The target is the (R)-specific enoyl-CoA hydratase from the Bacteroidota/Chlorobiota group.

Target sequence: MLKVGDTYEMPFSLTQEQVNAFAELSGDKNPVHIDATFAANTSFKKPIVHGIFSAAIFSRILGTIFPGDGTIYLGQTLQFKRPVYPGEDYQARVEVVSLDGRSSATITTVLTHVATGKAVIEGEAKVMHKELIP

Starting binder sequence: DDDDMAFDPTLKIRNEPSKDGGPDKISAEATLRDKKTGKTTVVFRGDVRGSALEALELLAAALSAFGQ

A model of the two together, with the target as the first chain:
């Protein structure tokens, strides 16, 4: 049973090849993600991971690990504080901050850049699970 | 320097499950929040009730508002 204050965290990293594959799958071929020459002329200076693809780690955690299989993802807010770069190491952390007593939870979701310790994505998920969330 | 942005880009995603077994409604709202004033500006708002691919296309459109 999920409780307020429960946490889970795991490492996260993506390669440029995975980013390119996501661009093909999703159709989001914005050159800032896949074209090094284009990205060099932006403030990012090199390709960045699609924001939504960076957030996929939270879907993986929530839907397969914590709370786990059968979790329904009702909503997500994402604040993109810093870019996520392919080939760099990140840590995803989630924390249960409230329960509504009707099988739904609000969970903070944070992606942190390991080398600098800085948050790159912050936000909250709202999820539902009839068996695992009171 | 790369963590000194004048605006906070924020994406809000909502998934409204269908009661009749049809596709979920996915809504997205993209905003820029001025870090100094706290003022927010909505730069994208949309929704779709369709396939997973259509939902990804909606989210891609929302995120392209930040790709400047």
């Amino acid at each position: 049973m999920l409780k307020v204050g429960d946490t889970y965290e795991m490492p996260f990293s993506l390669t440029q090849e995975q980013v390119n594959a996501f661009a093909e799958l999703s159709g989001d071929k914005n050159p800032v993600h896949i074209d090094a020459t284009f990205a060099a002329n932006t403030s990012f200076k090199k390709p960045i991971v699609h924001g939504i693809f960076s957030a996929a780690i939270f879907s993986r955690i929530l839907g397969t690990i914590f709370p786990g299989d059968g979790t329904i993802y009702l909503g997500q807010t994402l604040q993109f504080k810093r870019p996520v770069y392919p080939g760099e190491d990140y840590q995803a952390r989630v924390e249960v901050v409230s329960l509504d007593g009707r099988s739904s939870a609000t969970i903070t979701t944070v992606l942190t850049h390991v080398a600098t310790g800085k948050a790159v994505i912050e936000g909250e998920a709202k999820v539902m699970h009839k068996e695992l969330i009171p | 320097d790369d963590d000194d942005m004048a605006f906070d880009p924020t994406l809000k995603i909502r998934n409204e499950p269908s009661k009749d077994g049809g596709p979920d409604k996915i809504s997205a709202e993209a905003t820029l929040r001025d870090k100094k004033t706290g003022k927010t500006t909505v730069v994208f708002r949309g929704d779709v009730r369709g396939s997973a691919l259509e939902a990804l296309e909606l989210l891609a459109a929302a995120l392209s508002a930040f790709g400047q």

All structures here are computer models, and every effect on binding is predicted from them rather than measured.

## Trial 1: P9F

Binder Pro9 touches target Phe80, and their backbones are hydrogen-bonded. With P9F, predicted affinity is about the same. Phenylalanine keeps both interactions, but binder Asp8, Leu11 and Phe66 lose packing against the target, which may offset any benefit of the larger ring. The starting design remains the running best.

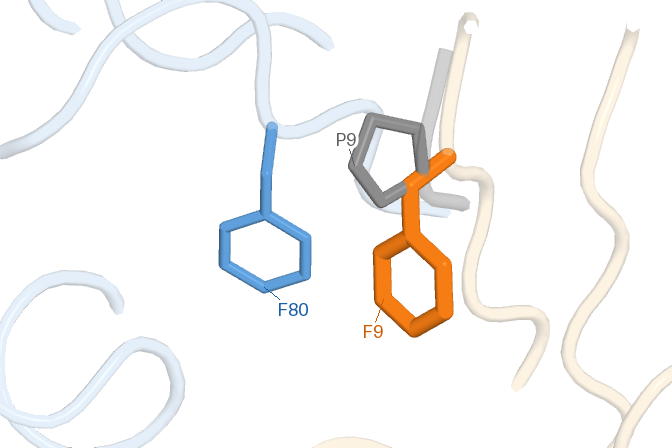
P9F beside target Phe80, with the old side chain gray, the new one orange and the target's residues blue. The close-ups each come from a single predicted structure, whose polar contacts are dashed; the description keeps to bonds found in a majority of the models.

## Trial 2: L11A and L53A

Two binder leucines are shortened: Leu11, which lies against target Leu78 and Phe80, and Leu53, which grazes target Leu25 and Ser26. The variant is a poorer predicted binder and is set aside. It cannot be placed reliably on the target. Lost hydrophobic contact at position 11 is the likelier cause, though the mutations are not separated.

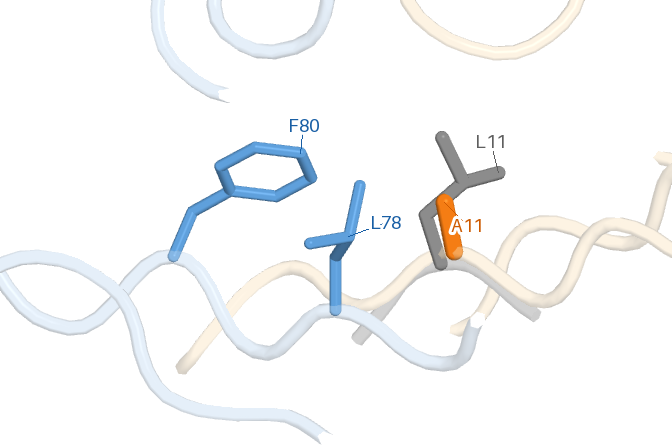
L11A with target Leu78 and Phe80.

## Trial 3: A60G

A60G removes a methyl group on the binder's helix that rests against target Asp28. The calculation is largely indifferent, and alanine stays. Glycine hardly reaches the aspartate, so this contact appears to contribute little.

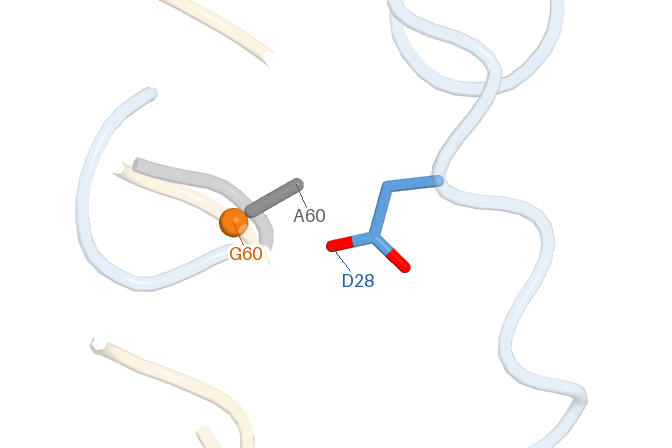
A60G next to target Asp28.

## Trial 4: E57R and F66L

On the binder's helix, Glu57 skims target Ser26 and Phe66 meets target Phe80. Predicted affinity rises with E57R and F66L together, making this the running best. Arg57 and Leu66 make much the same contacts as their predecessors, so the contacts do not explain the gain, and neither mutation can be credited alone.

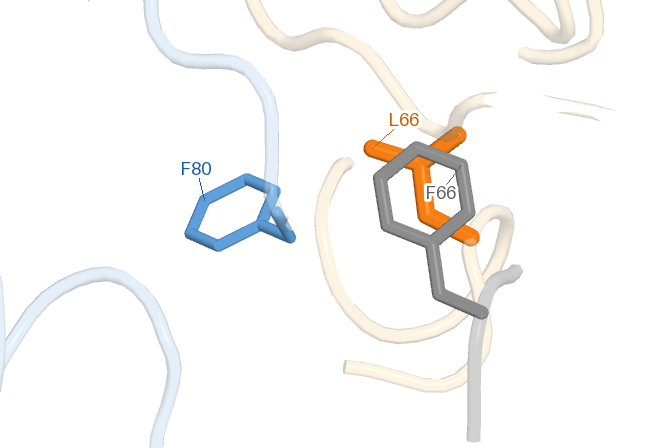
F66L beside target Phe80.

## Trial 5: D8T and Q68F

In the running best, binder Asp8 only brushes target Gln79, while binder Gln68 touches target Phe80 and forms a backbone hydrogen bond with target Gly51. Combining D8T and Q68F leaves the modelled interaction about as strong, and neither is kept. Thr8 sits more closely against Gln79, and Phe68 retains the Phe80 contact without the backbone bond. Small gains and losses may cancel.

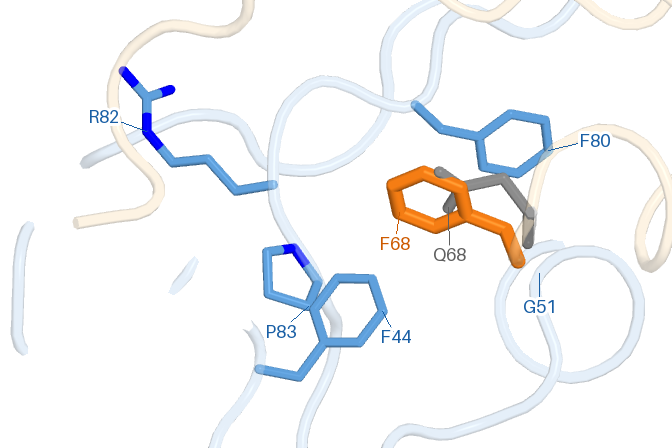
Q68F among target residues including Phe44, Gly51 and Phe80.

## Trial 6: K12N and N15G

Both mutations fall on the binder's first strand. Lys12 lies against target Thr77, while Asn15 hydrogen-bonds to the backbones of target Tyr73 and Leu74 and also rests on that leucine. The pair is computed to be unfavorable and is dropped. Asn12 still contacts Thr77, but Gly15 keeps only the backbone bond to Leu74. The missing side chain at 15, perhaps with glycine's added flexibility, is a plausible cause, although K12N may contribute.

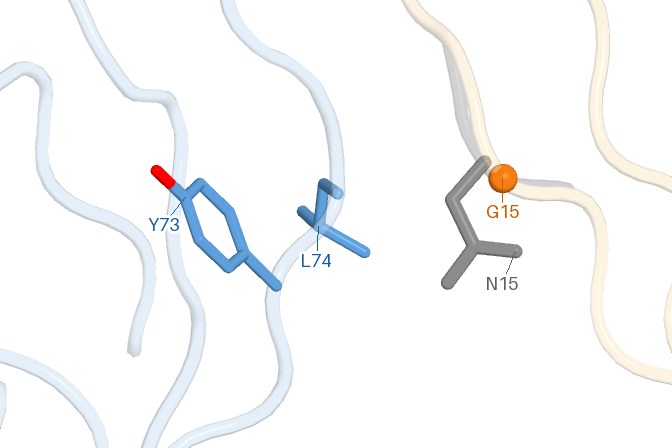
N15G with target Tyr73 and Leu74.

## Trial 7: S64N

Ser64, on the binder's helix, has no consistent partner on the target. With S64N the modelled interaction gets stronger, and the mutation joins the running best. Asn64 hydrogen-bonds to Asp28 and Asn30 in a target loop. Its amide, which can both donate and accept hydrogen bonds, probably spans a gap too wide for serine.

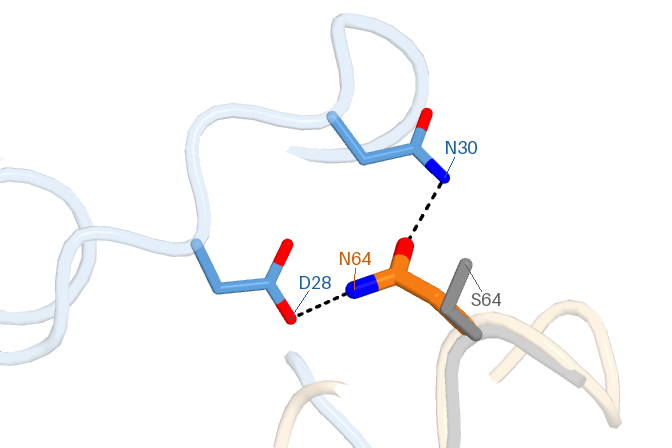
S64N with target Asp28 and Asn30.

## Trial 8: P9M and L59W

The mutations replace binder Pro9, backbone-bonded to target Phe80, and binder Leu59, which leans on target Ile52. Predicted affinity falls, and the running best stands. Met9 keeps the bond and adds packing with Phe80, and Trp59 still meets Ile52, but binder Ile13 loses its packing with target Gln76. Since position 9 tolerates phenylalanine in trial 1, the bulky tryptophan is the stronger suspect.

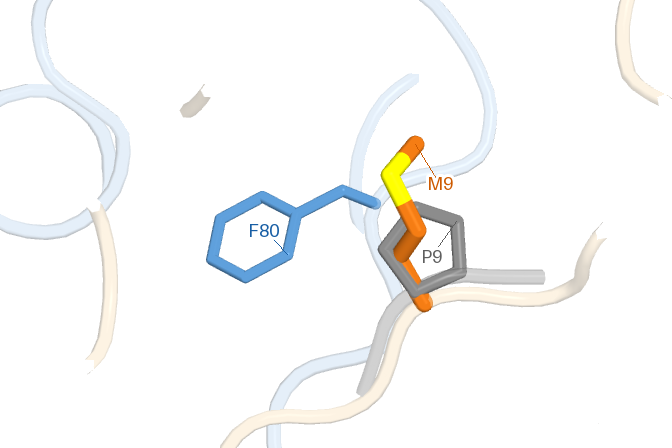
P9M beside target Phe80.

## Trial 9: Q68F

Q68F now comes alone, replacing the binder's terminal glutamine, which contacts target Gly51 and Phe80. Predicted binding is essentially unchanged, so glutamine remains. Phe68 preserves both contacts and reaches target Phe44, while binder Asp3 gains a salt bridge to target Lys118. These additions may count for little because both lie at chain ends, which are often mobile.

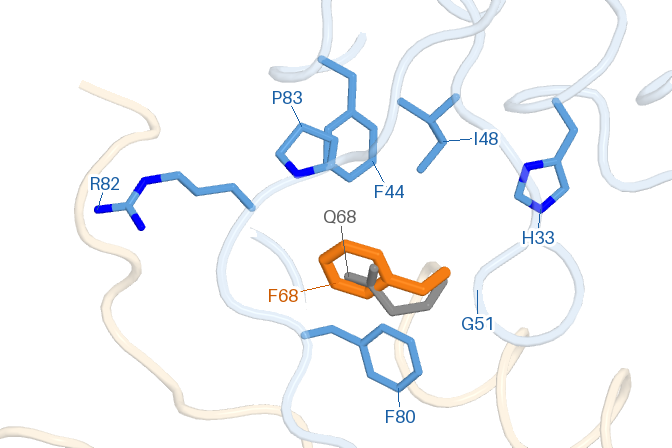
Q68F and its target surroundings, including Phe44, Gly51 and Phe80.

## Trial 10: L63S

L63S puts a small polar residue on the binder's helix where leucine contacts target Gly51, Ile52 and Phe80. The result is a far better predicted binder and becomes the running best.

Ser63 stays against Ile52 and hydrogen-bonds to its backbone. Further along the helix, binder Leu53 and Leu56 now meet target Leu25, and binder Arg57 meets target Ser26, while binder Ala60 loses its packing and Asn64 its hydrogen bond with target Asp28. The smaller side chain seems to satisfy a backbone polar group while letting the helix settle into a closer fit.

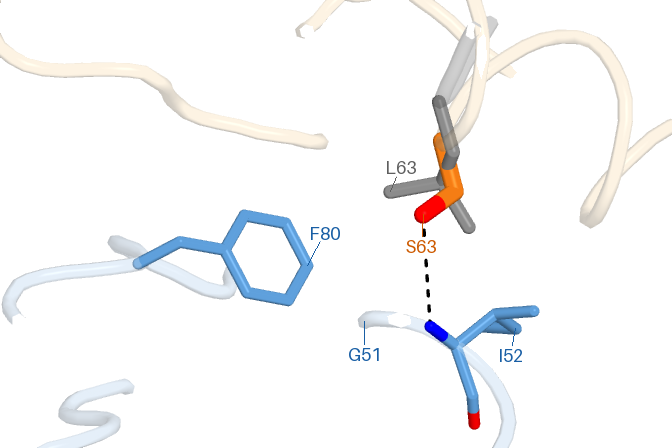
L63S with target Gly51, Ile52 and Phe80.

## Trial 11: L56H

Binder Leu56 now nestles against Phe22 and Leu25 on a target helix. L56H is disfavored by the calculation and is not carried forward. Histidine makes no lasting contact with the target, suggesting that its polar ring is a poor substitute on this hydrophobic patch.

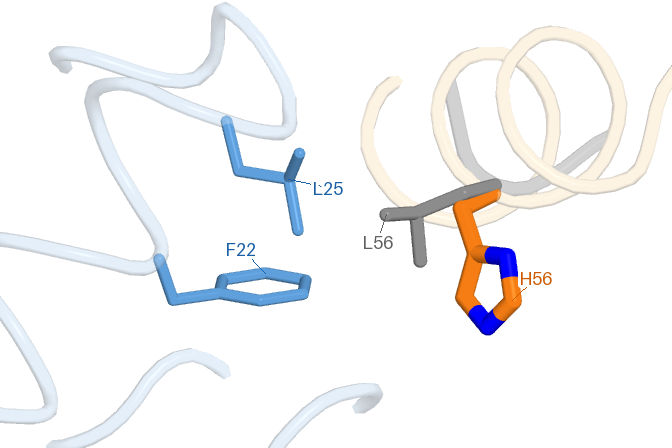
L56H with target Phe22 and Leu25.

## Trial 12: K12T

Binder Lys12 makes only glancing contact with target Gln76 and Thr77. K12T has little effect on predicted affinity, and lysine is retained. Threonine is just as peripheral, so neither length nor positive charge seems important here.

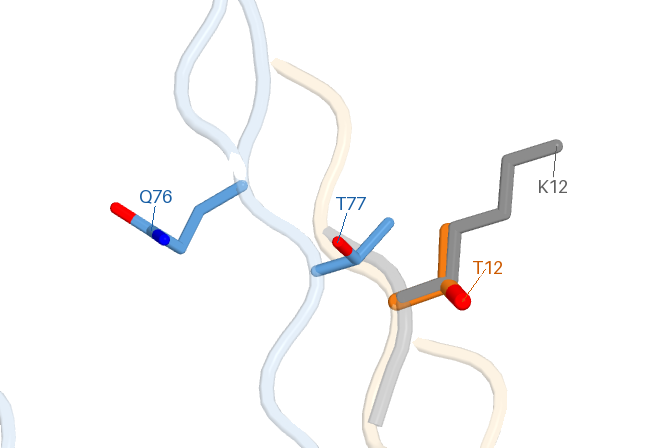
K12T near target Gln76 and Thr77.

## Trial 13: M5D

Met5, in a binder loop, lies alongside target Lys81. M5D is computed to be roughly neutral, leaving the running best as it is. Aspartate scarcely reaches the lysine and forms no salt bridge despite their opposite charges. The methionine contact appears dispensable.

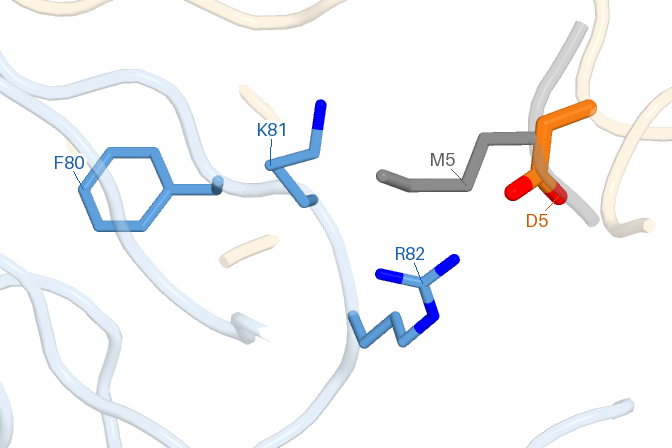
M5D near target Phe80, Lys81 and Arg82.

## Trial 14: L11K

Binder Leu11 pairs its backbone with target Leu78 and sets its side chain against that residue and target Phe80. Predicted affinity falls sharply with L11K, and leucine stays. The modelling yields no dependable arrangement of the complex, so new contacts cannot be described. Burying a charge against these nonpolar residues is probably costly, and a need for hydrophobic bulk here would also fit the alanine variant in trial 2.

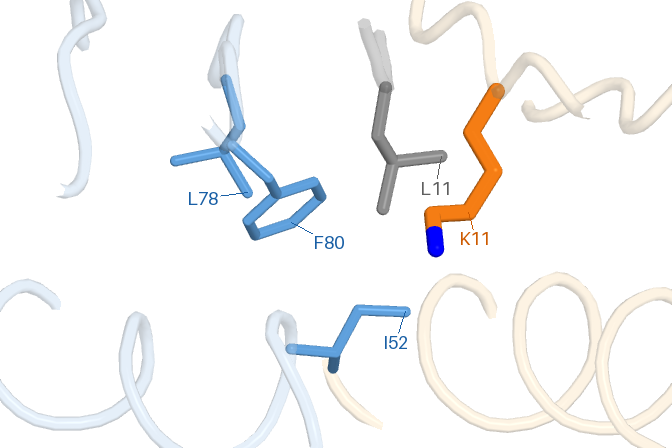
L11K with target Ile52, Leu78 and Phe80.

## Trial 15: T10V

T10V swaps a hydroxyl for a methyl group at a binder strand position that lightly touches target Leu78 and Gln79. The modelled interaction holds about steady, and the mutation is not adopted. Valine fits more snugly against Gln79, but nonpolar contact with this polar residue apparently adds little.

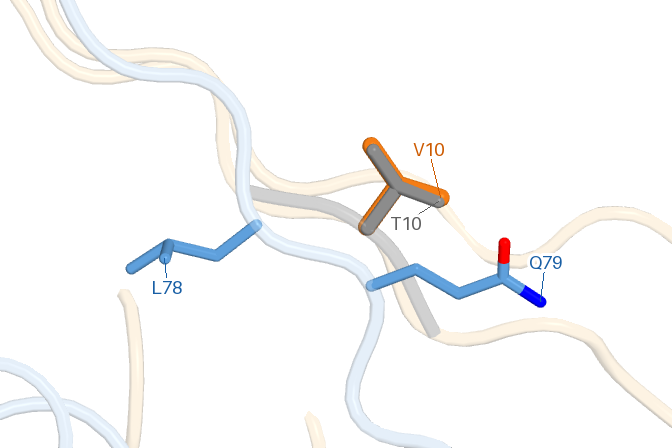
T10V beside target Leu78 and Gln79.

## Trial 16: L59F

L59F introduces an aromatic ring where binder Leu59 meets target Ile52. The modelled interaction gets weaker, so leucine is kept. Phe59 maintains the contact, yet binder Ile13 loses its packing with target Gln76, just as in the variant containing L59W. A large ring at 59 may crowd the interface and disturb the binder's strand.

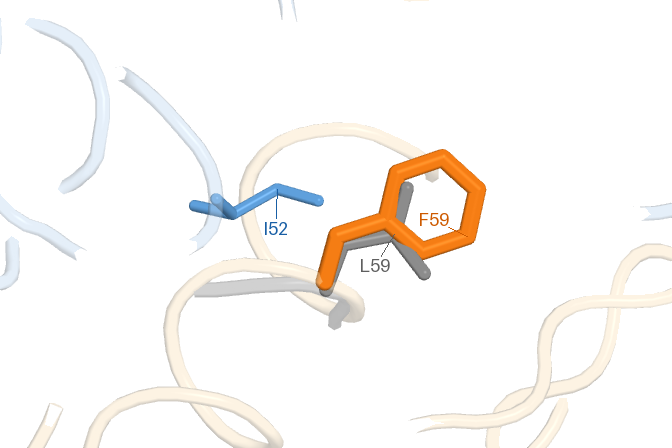
L59F beside target Ile52.

## The final design and what the target favors

The best design overall comes from trial 10. It carries E57R, L63S, S64N and F66L, has a confidently modelled interface, and is a far better predicted binder than the start.

Final binder sequence: DDDDMAFDPTLKIRNEPSKDGGPDKISAEATLRDKKTGKTTVVFRGDVRGSALEALRLLAAASNALGQ

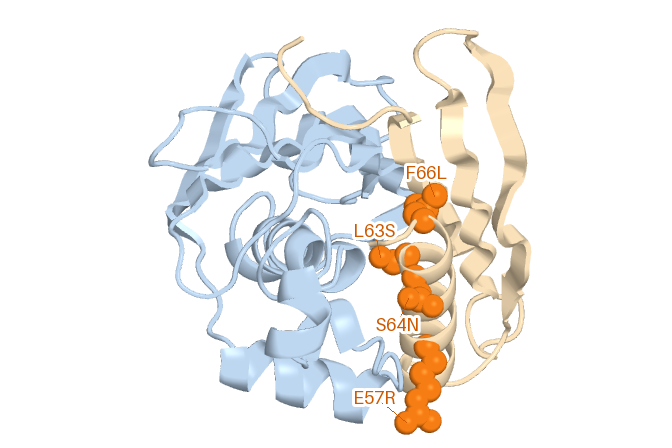
The final complex, with the target pale blue, the binder pale orange and the side chains that differ from the start as orange spheres.

The predictions favor a binder that pairs a strand with the target's strand and lays a helix alongside. Binder positions 9, 11, 13 and 15 form backbone hydrogen bonds with target Phe80, Leu78, Gln76 and Leu74, respectively. Among their side chains, the evidence is clearest for a hydrophobic leucine at 11. Asparagine at 15 probably helps too, though it is changed only in a pair.

On the binder's helix, the calculation prefers leucine at 56, against target Phe22 and Leu25, and at 59, against target Ile52. It favors small hydrogen-bonding side chains at 63 and 64: serine for the backbone of target Ile52 and asparagine for target Asn30. Binder Arg57, which ends up hydrogen-bonded to the backbone of target Leu25, and binder Leu66, against target Phe80, are supported only jointly.

Binder positions 5, 8, 9, 10, 12, 60 and 68 each accept a substitution with little predicted effect, even where it adds contact. The changes the predictions argue against are a charge, and probably a very small residue, at 11, histidine at 56, aromatic bulk at 59, a return to leucine at 63 and, tentatively, glycine at 15.